# Minibinder mutants against an Agromyces FHA domain-containing protein

The target is an FHA domain-containing protein from Agromyces.

Target sequence: MPAPPGFTPEPAPAAQPVSAPSARPAPAVAWRLRTSVGGEIIVAGRVVLGRAPTAADAGPGGIAVPLHDPERTVSKVHAIVMADGDALVVTDANSTNGVAVRGADGTSVSVPPGGSVRVPAGTVLELGRFELAVEGPQGVTR

Starting binder: SDLSEEEIEEIIRRFIDFLRRFGFLPADEPLRLVFYKKEGNAYRFRDEDGKTYYFYLNGDRIAAVYIPDEEDN

This is the structural model for those sequences.
């Protein structure tokens, strides 16, 4: 099963495989995404998003989270998201309607087909017309 | 086959530990969960307020939590 076009191995061998799980940094932070239909997704690993993705579409160590998109603009396999420290890595999985990212200033920029971008908290991901607000790293927020 | 009571308690402990490590649940705040079922790679729970959680594990690694807003029966 070939990797999606434009998908590369995880971008950084950031920290070592950690030893003590209770040590200082929990793996960076978990990233909260809020969907346009009201749900939330907390991302700690690699997650493939789409109307009907499978675990195989996520690649090794990844999982699939289906999105309920009543407007049907989300591809079966649309995007891959992965937490990476102070950024969320967003990859377009060669979706039909594309992935765009919209910053706090309201400017949308398309992700190249099959490409990846790193986005900060405050970004809105546009999977077709389905939106995911990236609320960013969740430390002590409750 | 069905998960044993012990396996369910272990998964609940992992989920609560995850929430506390990332700051979604204060260390001294209790959270009571009822396991409903495993759906693919997701474990479905409900808390005392009726909120639904899907907890995704890949082996011993925690990959994601999904909290639907429009989860109906």
């Amino acid at each position: 099963m070939p990797a999606p076009p434009g998908f590369t191995p995880e971008p950084a061998p950031a920290a070592q495989p950690v030893s003590a799980p209770s040590a200082r940094p929990a793996p960076a932070v978990a990233w909260r995404l809020r969907t346009s239909v009201g749900g939330e997704i907390i991302v700690a690993g690699r997650v493939v998003l789409g109307r009907a993705p499978t675990a195989a579409d996520a690649g090794p160590g990844g999982i699939a989270v289906p999105l309920h998109d009543p407007e049907r603009t989300v591809s079966k396999v649309h995007a891959i998201v992965m937490a990476d420290g102070d950024a969320l890595v967003v990859t377009d999985a060669n979706s039909t309607n594309g992935v765009a990212v919209r910053g706090a200033d309201g400017t949308s920029v398309s992700v190249p087909p099959g490409g990846s971008v790193r986005v900060p908290a405050g970004t809105v991901l546009e999977l077709g017309r389905f939106e995911l607000a990236v609320e960013g790293p969740q430390g002590v927020t409750r | 086959s069905d998960l044993s009571e012990e396996e369910i308690e272990e998964i609940i402990r992992r989920f609560i530990d995850f929430l506390r490590r990332f700051g979604f649940l204060p260390a001294d705040e209790p959270l009571r969960l009822v396991f409903y079922k495993k759906e693919g790679n997701a474990y479905r729970f409900r808390d005392e307020d009726g909120k639904t959680y899907y907890f995704y594990l890949n082996g011993d690694r925690i990959a994601a939590v999904y909290i639907p807003d429009e989860e109906d029966n």

Every structure and every effect on binding described here was computed, and none was measured.

## The binder's edge strand and its supporting loops

The first mutant carried R61I, in a binder loop where the arginine had no steady contact with the target. It was predicted to outperform the starting design, which had served as the template. I61 only grazed target G61, so contacts explained little, though a branched side chain may have steadied the loop. R61I was carried forward.

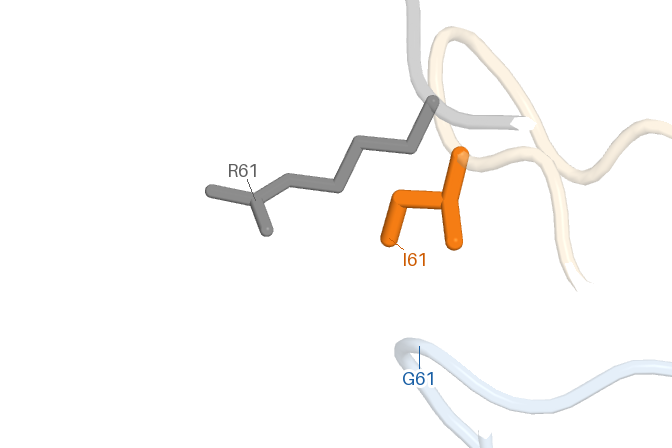
R61I beside target G61, with the old side chain in gray, the new one in orange and target residues in blue. Throughout, dashed lines are the polar contacts of just the one model drawn; the text counts only contacts that most of the models share.

Next came P26Y, A63S and V65W together. Binder P26 had no lasting target contact, A63 formed a backbone hydrogen bond with target A44 and touched target I63, and binder V65 lay against target I42, pairing with its backbone. With these changes made, the binder was expected to grip far more loosely than the template. No reliable bound arrangement emerged. Tryptophan may have been too bulky for the paired strands, but no single change could be blamed.

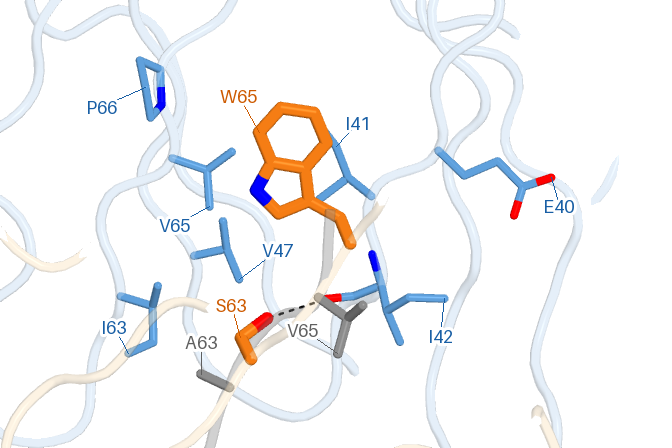
A63S and V65W near target E40, I41, I42, V47, I63, V65 and P66.

L25A shortened a binder loop residue that made no consistent contact with the target. The model estimated that it diminished binding. A25 stayed out of the interface too, but the backbone hydrogen bonds from binder A63, V65 and I67 to target A44, I42 and E40 disappeared. Binder Y66 paired with E40 instead, and binder I62 settled against target G45 and I63. The leucine probably supported the binder's own fold and so kept the strands in register.

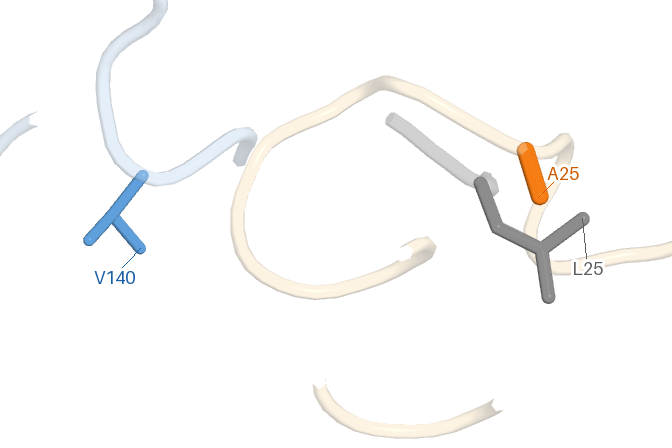
L25A shown with target V140.

A63P replaced the binder alanine that bonded to the backbone of target A44 and rested on target I63. The computed interaction gained a great deal of strength over the template. Yet P63 only brushed those residues, the bond to A44 was gone, and binder N58 lost a hydrogen bond to target G62. The contacts did not account for the gain. Proline restricts the backbone, so it may have held the loop in a shape suited to binding. This mutant became the template.

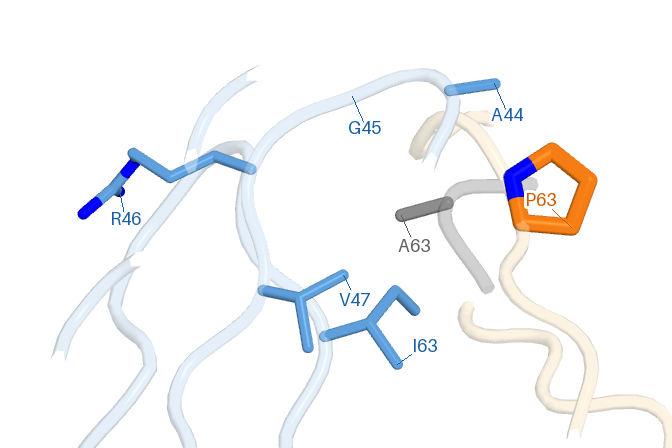
A63P among target A44, G45, R46, V47 and I63.

The next mutant combined N58R, I62P and Y66L. Binder N58 had only skimmed target A55 and I63, binder I62 lay against target P27, A44 and G45, and binder Y66 covered target E40 and I41. Following these changes, the binder was predicted to bind more tightly. R58 hydrogen-bonded to the backbone of target A55, G59 and G62 and leaned on A55 and I63. P62 kept contact with target A44 and G45, while L66 met target I41 and V65. Arginine is long and rich in hydrogen-bond donors, a plausible match for exposed carbonyls, but its contribution was not isolated. All three changes entered the template.

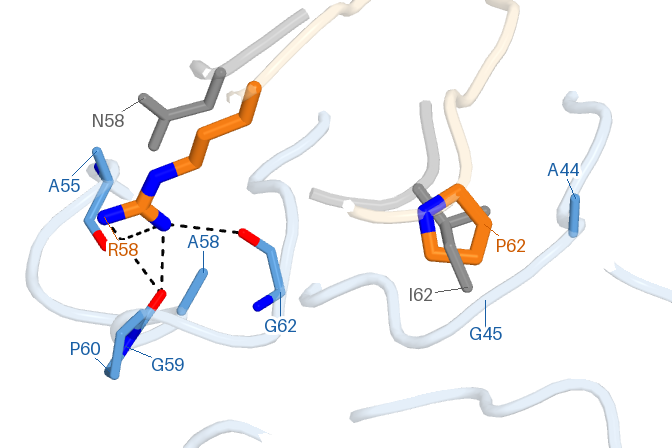
N58R and I62P with target A44, G45, A55, A58, G59, P60 and G62.

## Aromatic residues on the binder's third strand and first helix

Y56W enlarged the ring on the binder's third strand that sat on target I63 and V65. Predicted affinity fell sharply against the template. W56 touched the same residues, but binder R58 lost its hydrogen bond to target A55. The larger ring may have fitted this hydrophobic patch poorly and nudged the neighboring loop.

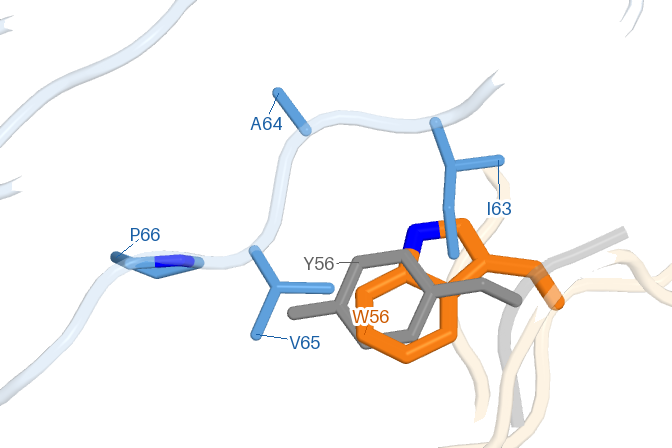
Y56W against target I63, A64, V65 and P66.

F18L, L19S and R21Y all fell in the binder's first helix. F18 had rested on target I42 and A44, L19 lightly touched target I42, and R21 lay against target V140. This set was predicted to underperform the template by a wide margin, and the binder could not be placed on the target with confidence. Shrinking F18 and making L19 polar could have weakened both the interface and the binder's core, although R21Y might also have contributed.

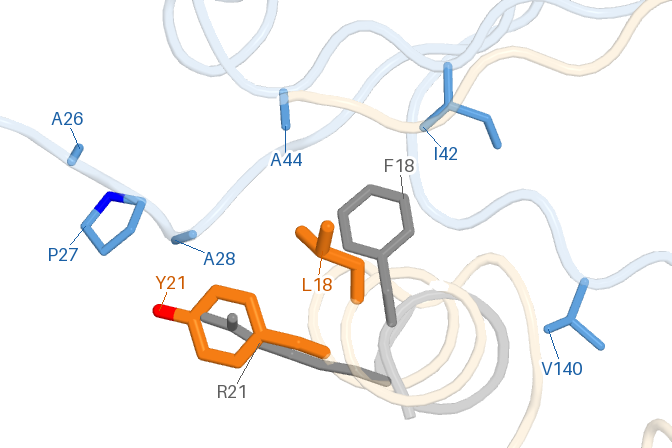
R21Y and F18L near target A26, P27, A28, I42, A44 and V140.

Another mutant joined R21K, F24Y and Y56R. Binder R21 contacted target V140, F24 nestled among target A30, R32, I42 and Q138, and Y56 covered target I63 and V65. Once these were changed, the expected grip was much looser than the template's. There was no dependable complex to inspect. A charge on the hydrophobic patch or a hydroxyl in the enclosed F24 site could have been costly, but the effects could not be separated.

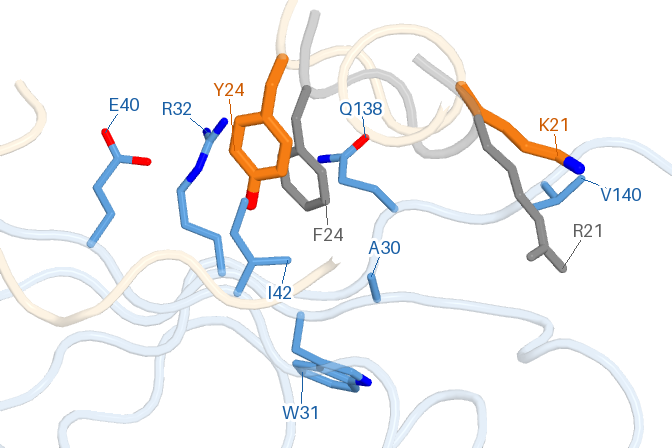
F24Y and R21K, laid onto the earlier design's pose, with target A30, W31, R32, E40, I42, Q138 and V140.

F22W was tried alone, at a binder helix position touching target V29, A30 and Q138. The model estimated that binding declined. W22 contacted target A28, V29 and A30 but no longer Q138, suggesting that the bigger ring had to sit differently and gained nothing from its extra surface.

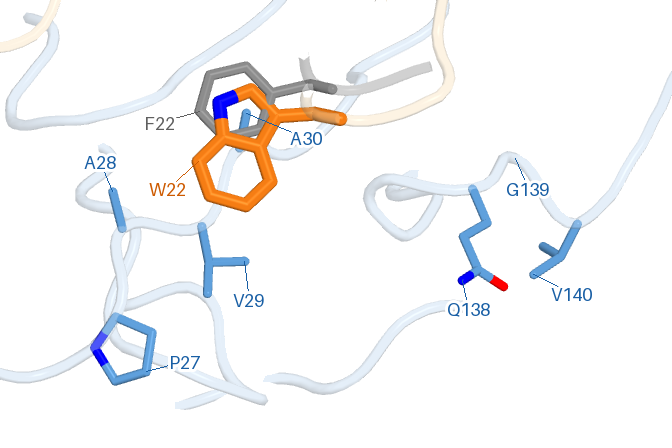
F22W beside target P27, A28, V29, A30, Q138, G139 and V140.

F22L was then combined with Y56E and D69W. Binder F22 had met target V29, A30 and Q138, Y56 had met target I63 and V65, and D69 had met target V37. The modelled interaction lost much of its strength relative to the template, and no trustworthy binding mode was found. Glutamate on a hydrophobic patch was a reasonable suspect, since tryptophan and arginine there had also appeared in poor mutants, but the other changes were not cleared.

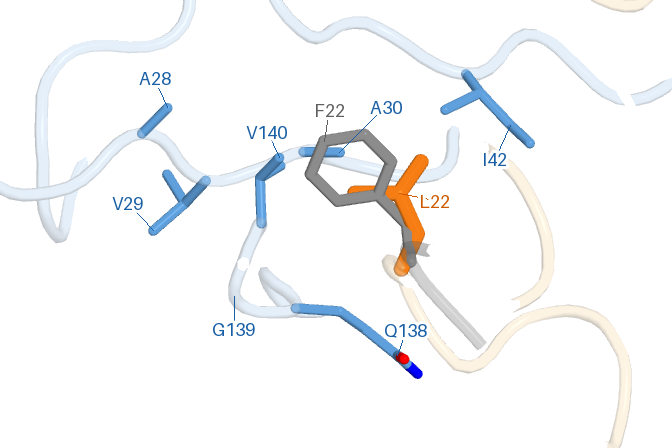
F22L with target A28, V29, A30, I42, Q138, G139 and V140.

F18Y added a hydroxyl to the binder ring lying on target I42 and A44. Following this change, the binder was predicted to bind less tightly. Y18 kept both contacts, while binder A64 came away from target I63. The hydroxyl gained no hydrogen bond to the target, so it may have been crowded or shielded from water without compensation.

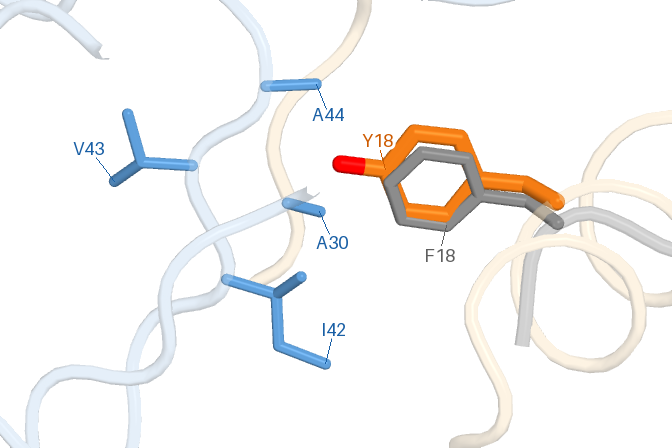
F18Y near target A30, I42, V43 and A44.

## The center of the interface and the helix alongside

A64E altered a small residue on the binder's fourth strand, the edge strand, that touched target I63. Predicted affinity was greatly diminished, and no convincing docked structure was obtained. Because this was a lone change, it gave clear evidence about the site. A longer, charged side chain probably could not fit against the nonpolar surface where the strands met.

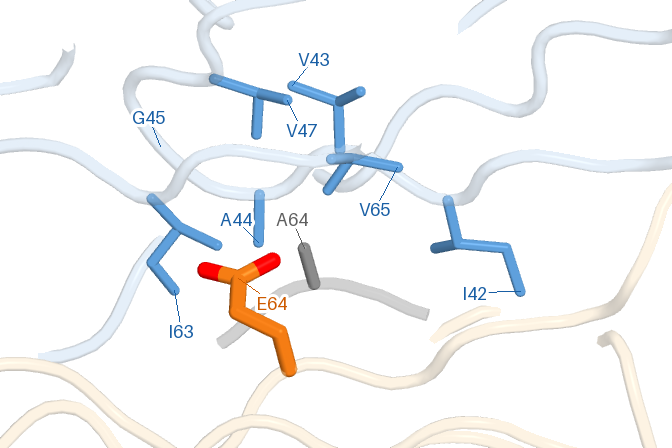
A64E, laid onto the earlier design's pose, among target I42, V43, A44, G45, V47, I63 and V65.

L66F put a ring back at the binder position whose leucine contacted target I41 and V65. It was predicted to roughly match the template. F66 lay along target G39, E40 and I41. Binder D69 gained a hydrogen bond to the backbone of target G39 but left V37, and binder A64 lost contact with target I63. Gains and losses apparently balanced, and leucine stayed.

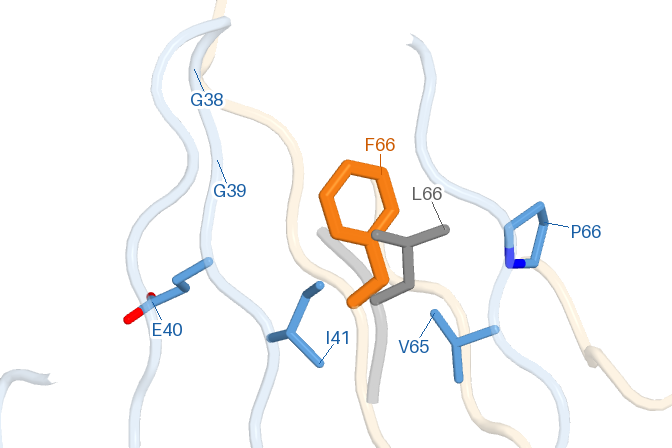
L66F with target G38, G39, E40, I41, V65 and P66.

F18L, F22K and L66M came as a group. Binder F18 had contacted target I42 and A44, F22 had contacted target V29, A30 and Q138, and L66 had contacted target I41 and V65. With all three in place, the binder was expected to hold the target far more loosely, and its position became uncertain. Both mutants containing F18L had now fared badly, which suggested a need for the ring, though that change was never tested alone.

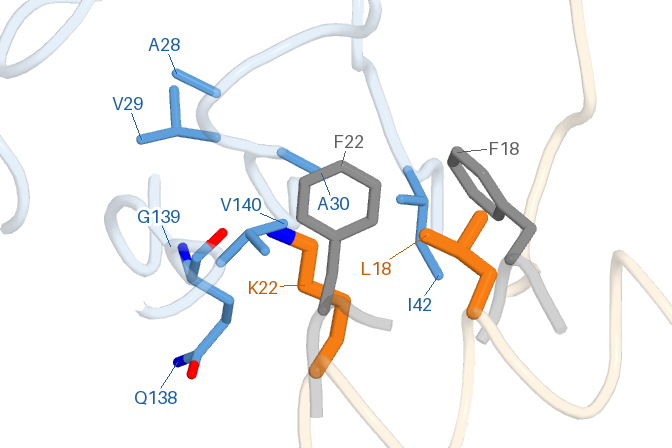
F22K and F18L, laid onto the earlier design's pose, near target A28, V29, A30, I42, Q138, G139 and V140.

## The rim of the interface

D2H, I12R and D69P were made together. Binder D2 and I12 had no steady target contacts, and D69, just past the edge strand, touched target V37. The model estimated that the set boosted binding. H2 and R12 stayed clear of the target, while P69 lay across target V37, G38 and G39. A rigid, nonpolar ring may have suited this glycine-rich turn, although the distant changes could have acted through charge or folding. All three were carried into the template.

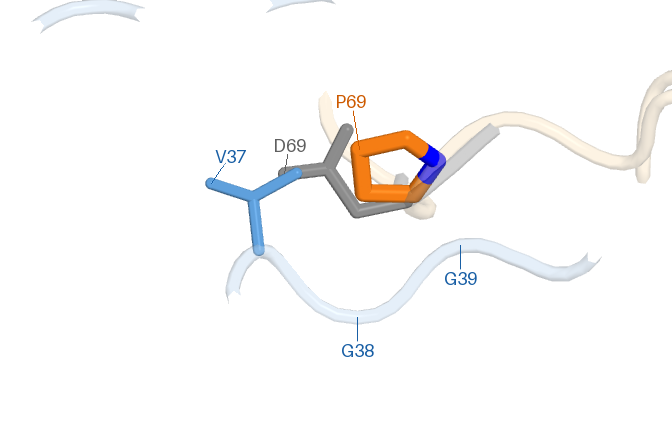
D69P against target V37, G38 and G39.

P68I changed the adjacent binder proline, which only grazed target G39. The computed interaction kept about the template's strength. I68 made no lasting contact and binder P69 slipped off target V37, so this position seemed to contribute little. The change was not kept.

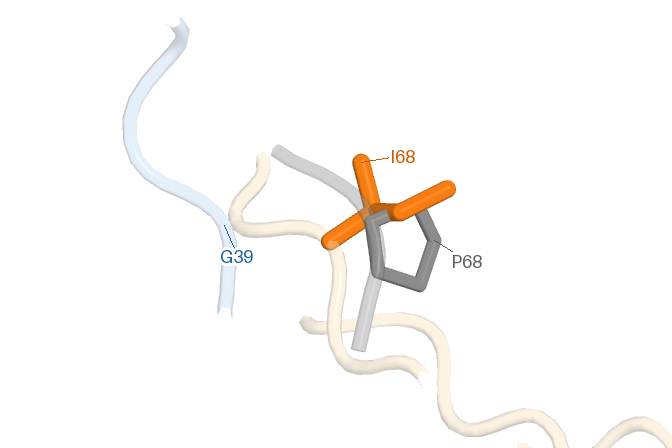
P68I beside target G39.

D72A removed a charge from the binder's tail, where the aspartate had no regular contact with the target. Following this change, the binder was predicted to bind about as tightly as the template. A72 made no steady contact either, as might be expected of a loose tail, and D72 remained.

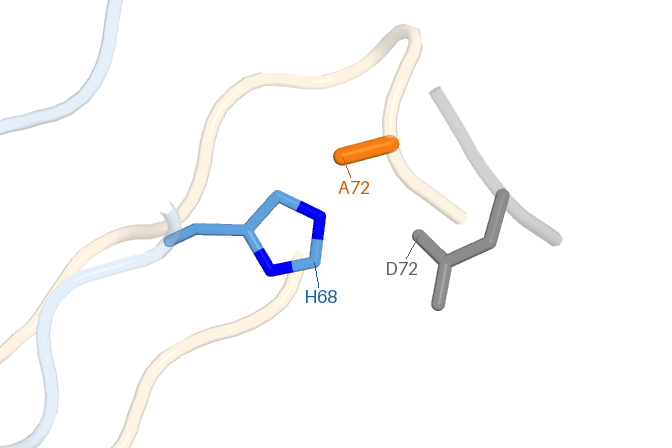
D72A near target H68, with the old binder laid onto the new pose.

F22N replaced a binder ring that by now touched target A28, V29, A30, Q138 and V140. Predicted affinity was roughly retained. N22 contacted only target A30, but it also hydrogen-bonded to that residue's backbone. The polar bond may have offset the lost packing, a trade that tryptophan had not offered. The template kept F22.

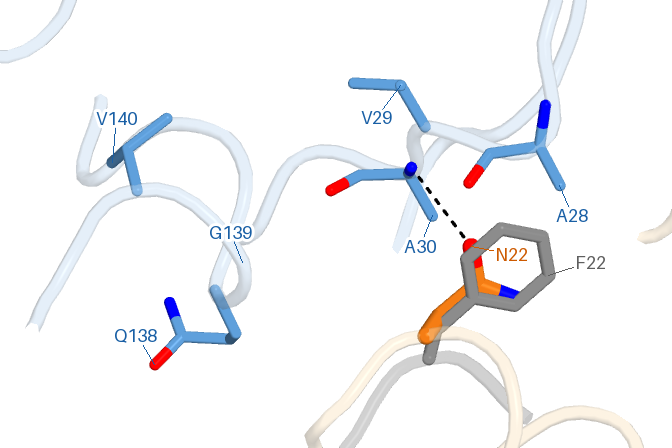
F22N with target A28, V29, A30, Q138, G139 and V140.

## What the predictions favor on this target

The best design carried D2H, I12R, N58R, R61I, I62P, A63P, Y66L and D69P. It had a confidently modelled interface and was predicted to bind far better than the starting design.

Final binder: SHLSEEEIEEIRRRFIDFLRRFGFLPADEPLRLVFYKKEGNAYRFRDEDGKTYYFYLRGDIPPAVLIPPEEDN

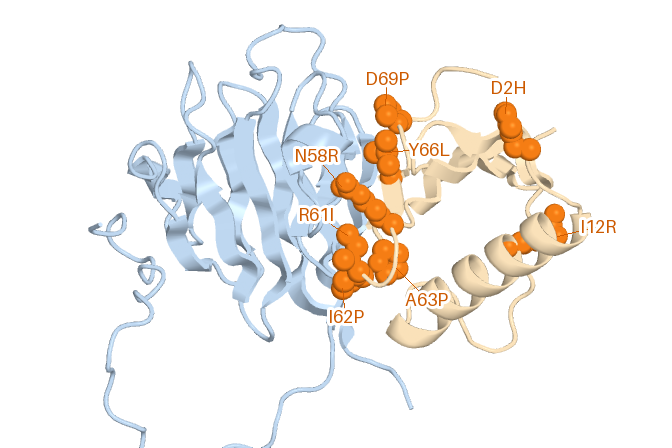
The whole final complex, with the target in pale blue, the binder in pale orange and side chains that differ from the start as orange spheres.

The predictions favored an edge strand in which binder V65 and I67 paired with the backbone of target I42 and E40, flanked by closely fitted hydrophobic side chains. On one side, binder F18 and F24 shared target I42. On the other, binder Y56 and a small A64 met target I63. Leucine and phenylalanine served about equally at binder 66, and binder 22 accepted either phenylalanine or an asparagine bonded to the backbone of target A30.

In the binder's loops, proline at 63 gave the largest predicted gain from a single change, and isoleucine at 61 also helped. Arginine at 58, reaching the target backbone around A55 to G62, and prolines at 62 and 69 belonged to favored mutants but were never tested alone. Binder positions 68 and 72 tolerated the changes tried.

The predictions argued against tryptophan at binder 22 or 56, a hydroxyl on F18, glutamate at 64 and, less directly, charge at 56. They also argued against trimming binder L25, which appeared to hold the strand pairing in place without any steady contact of its own.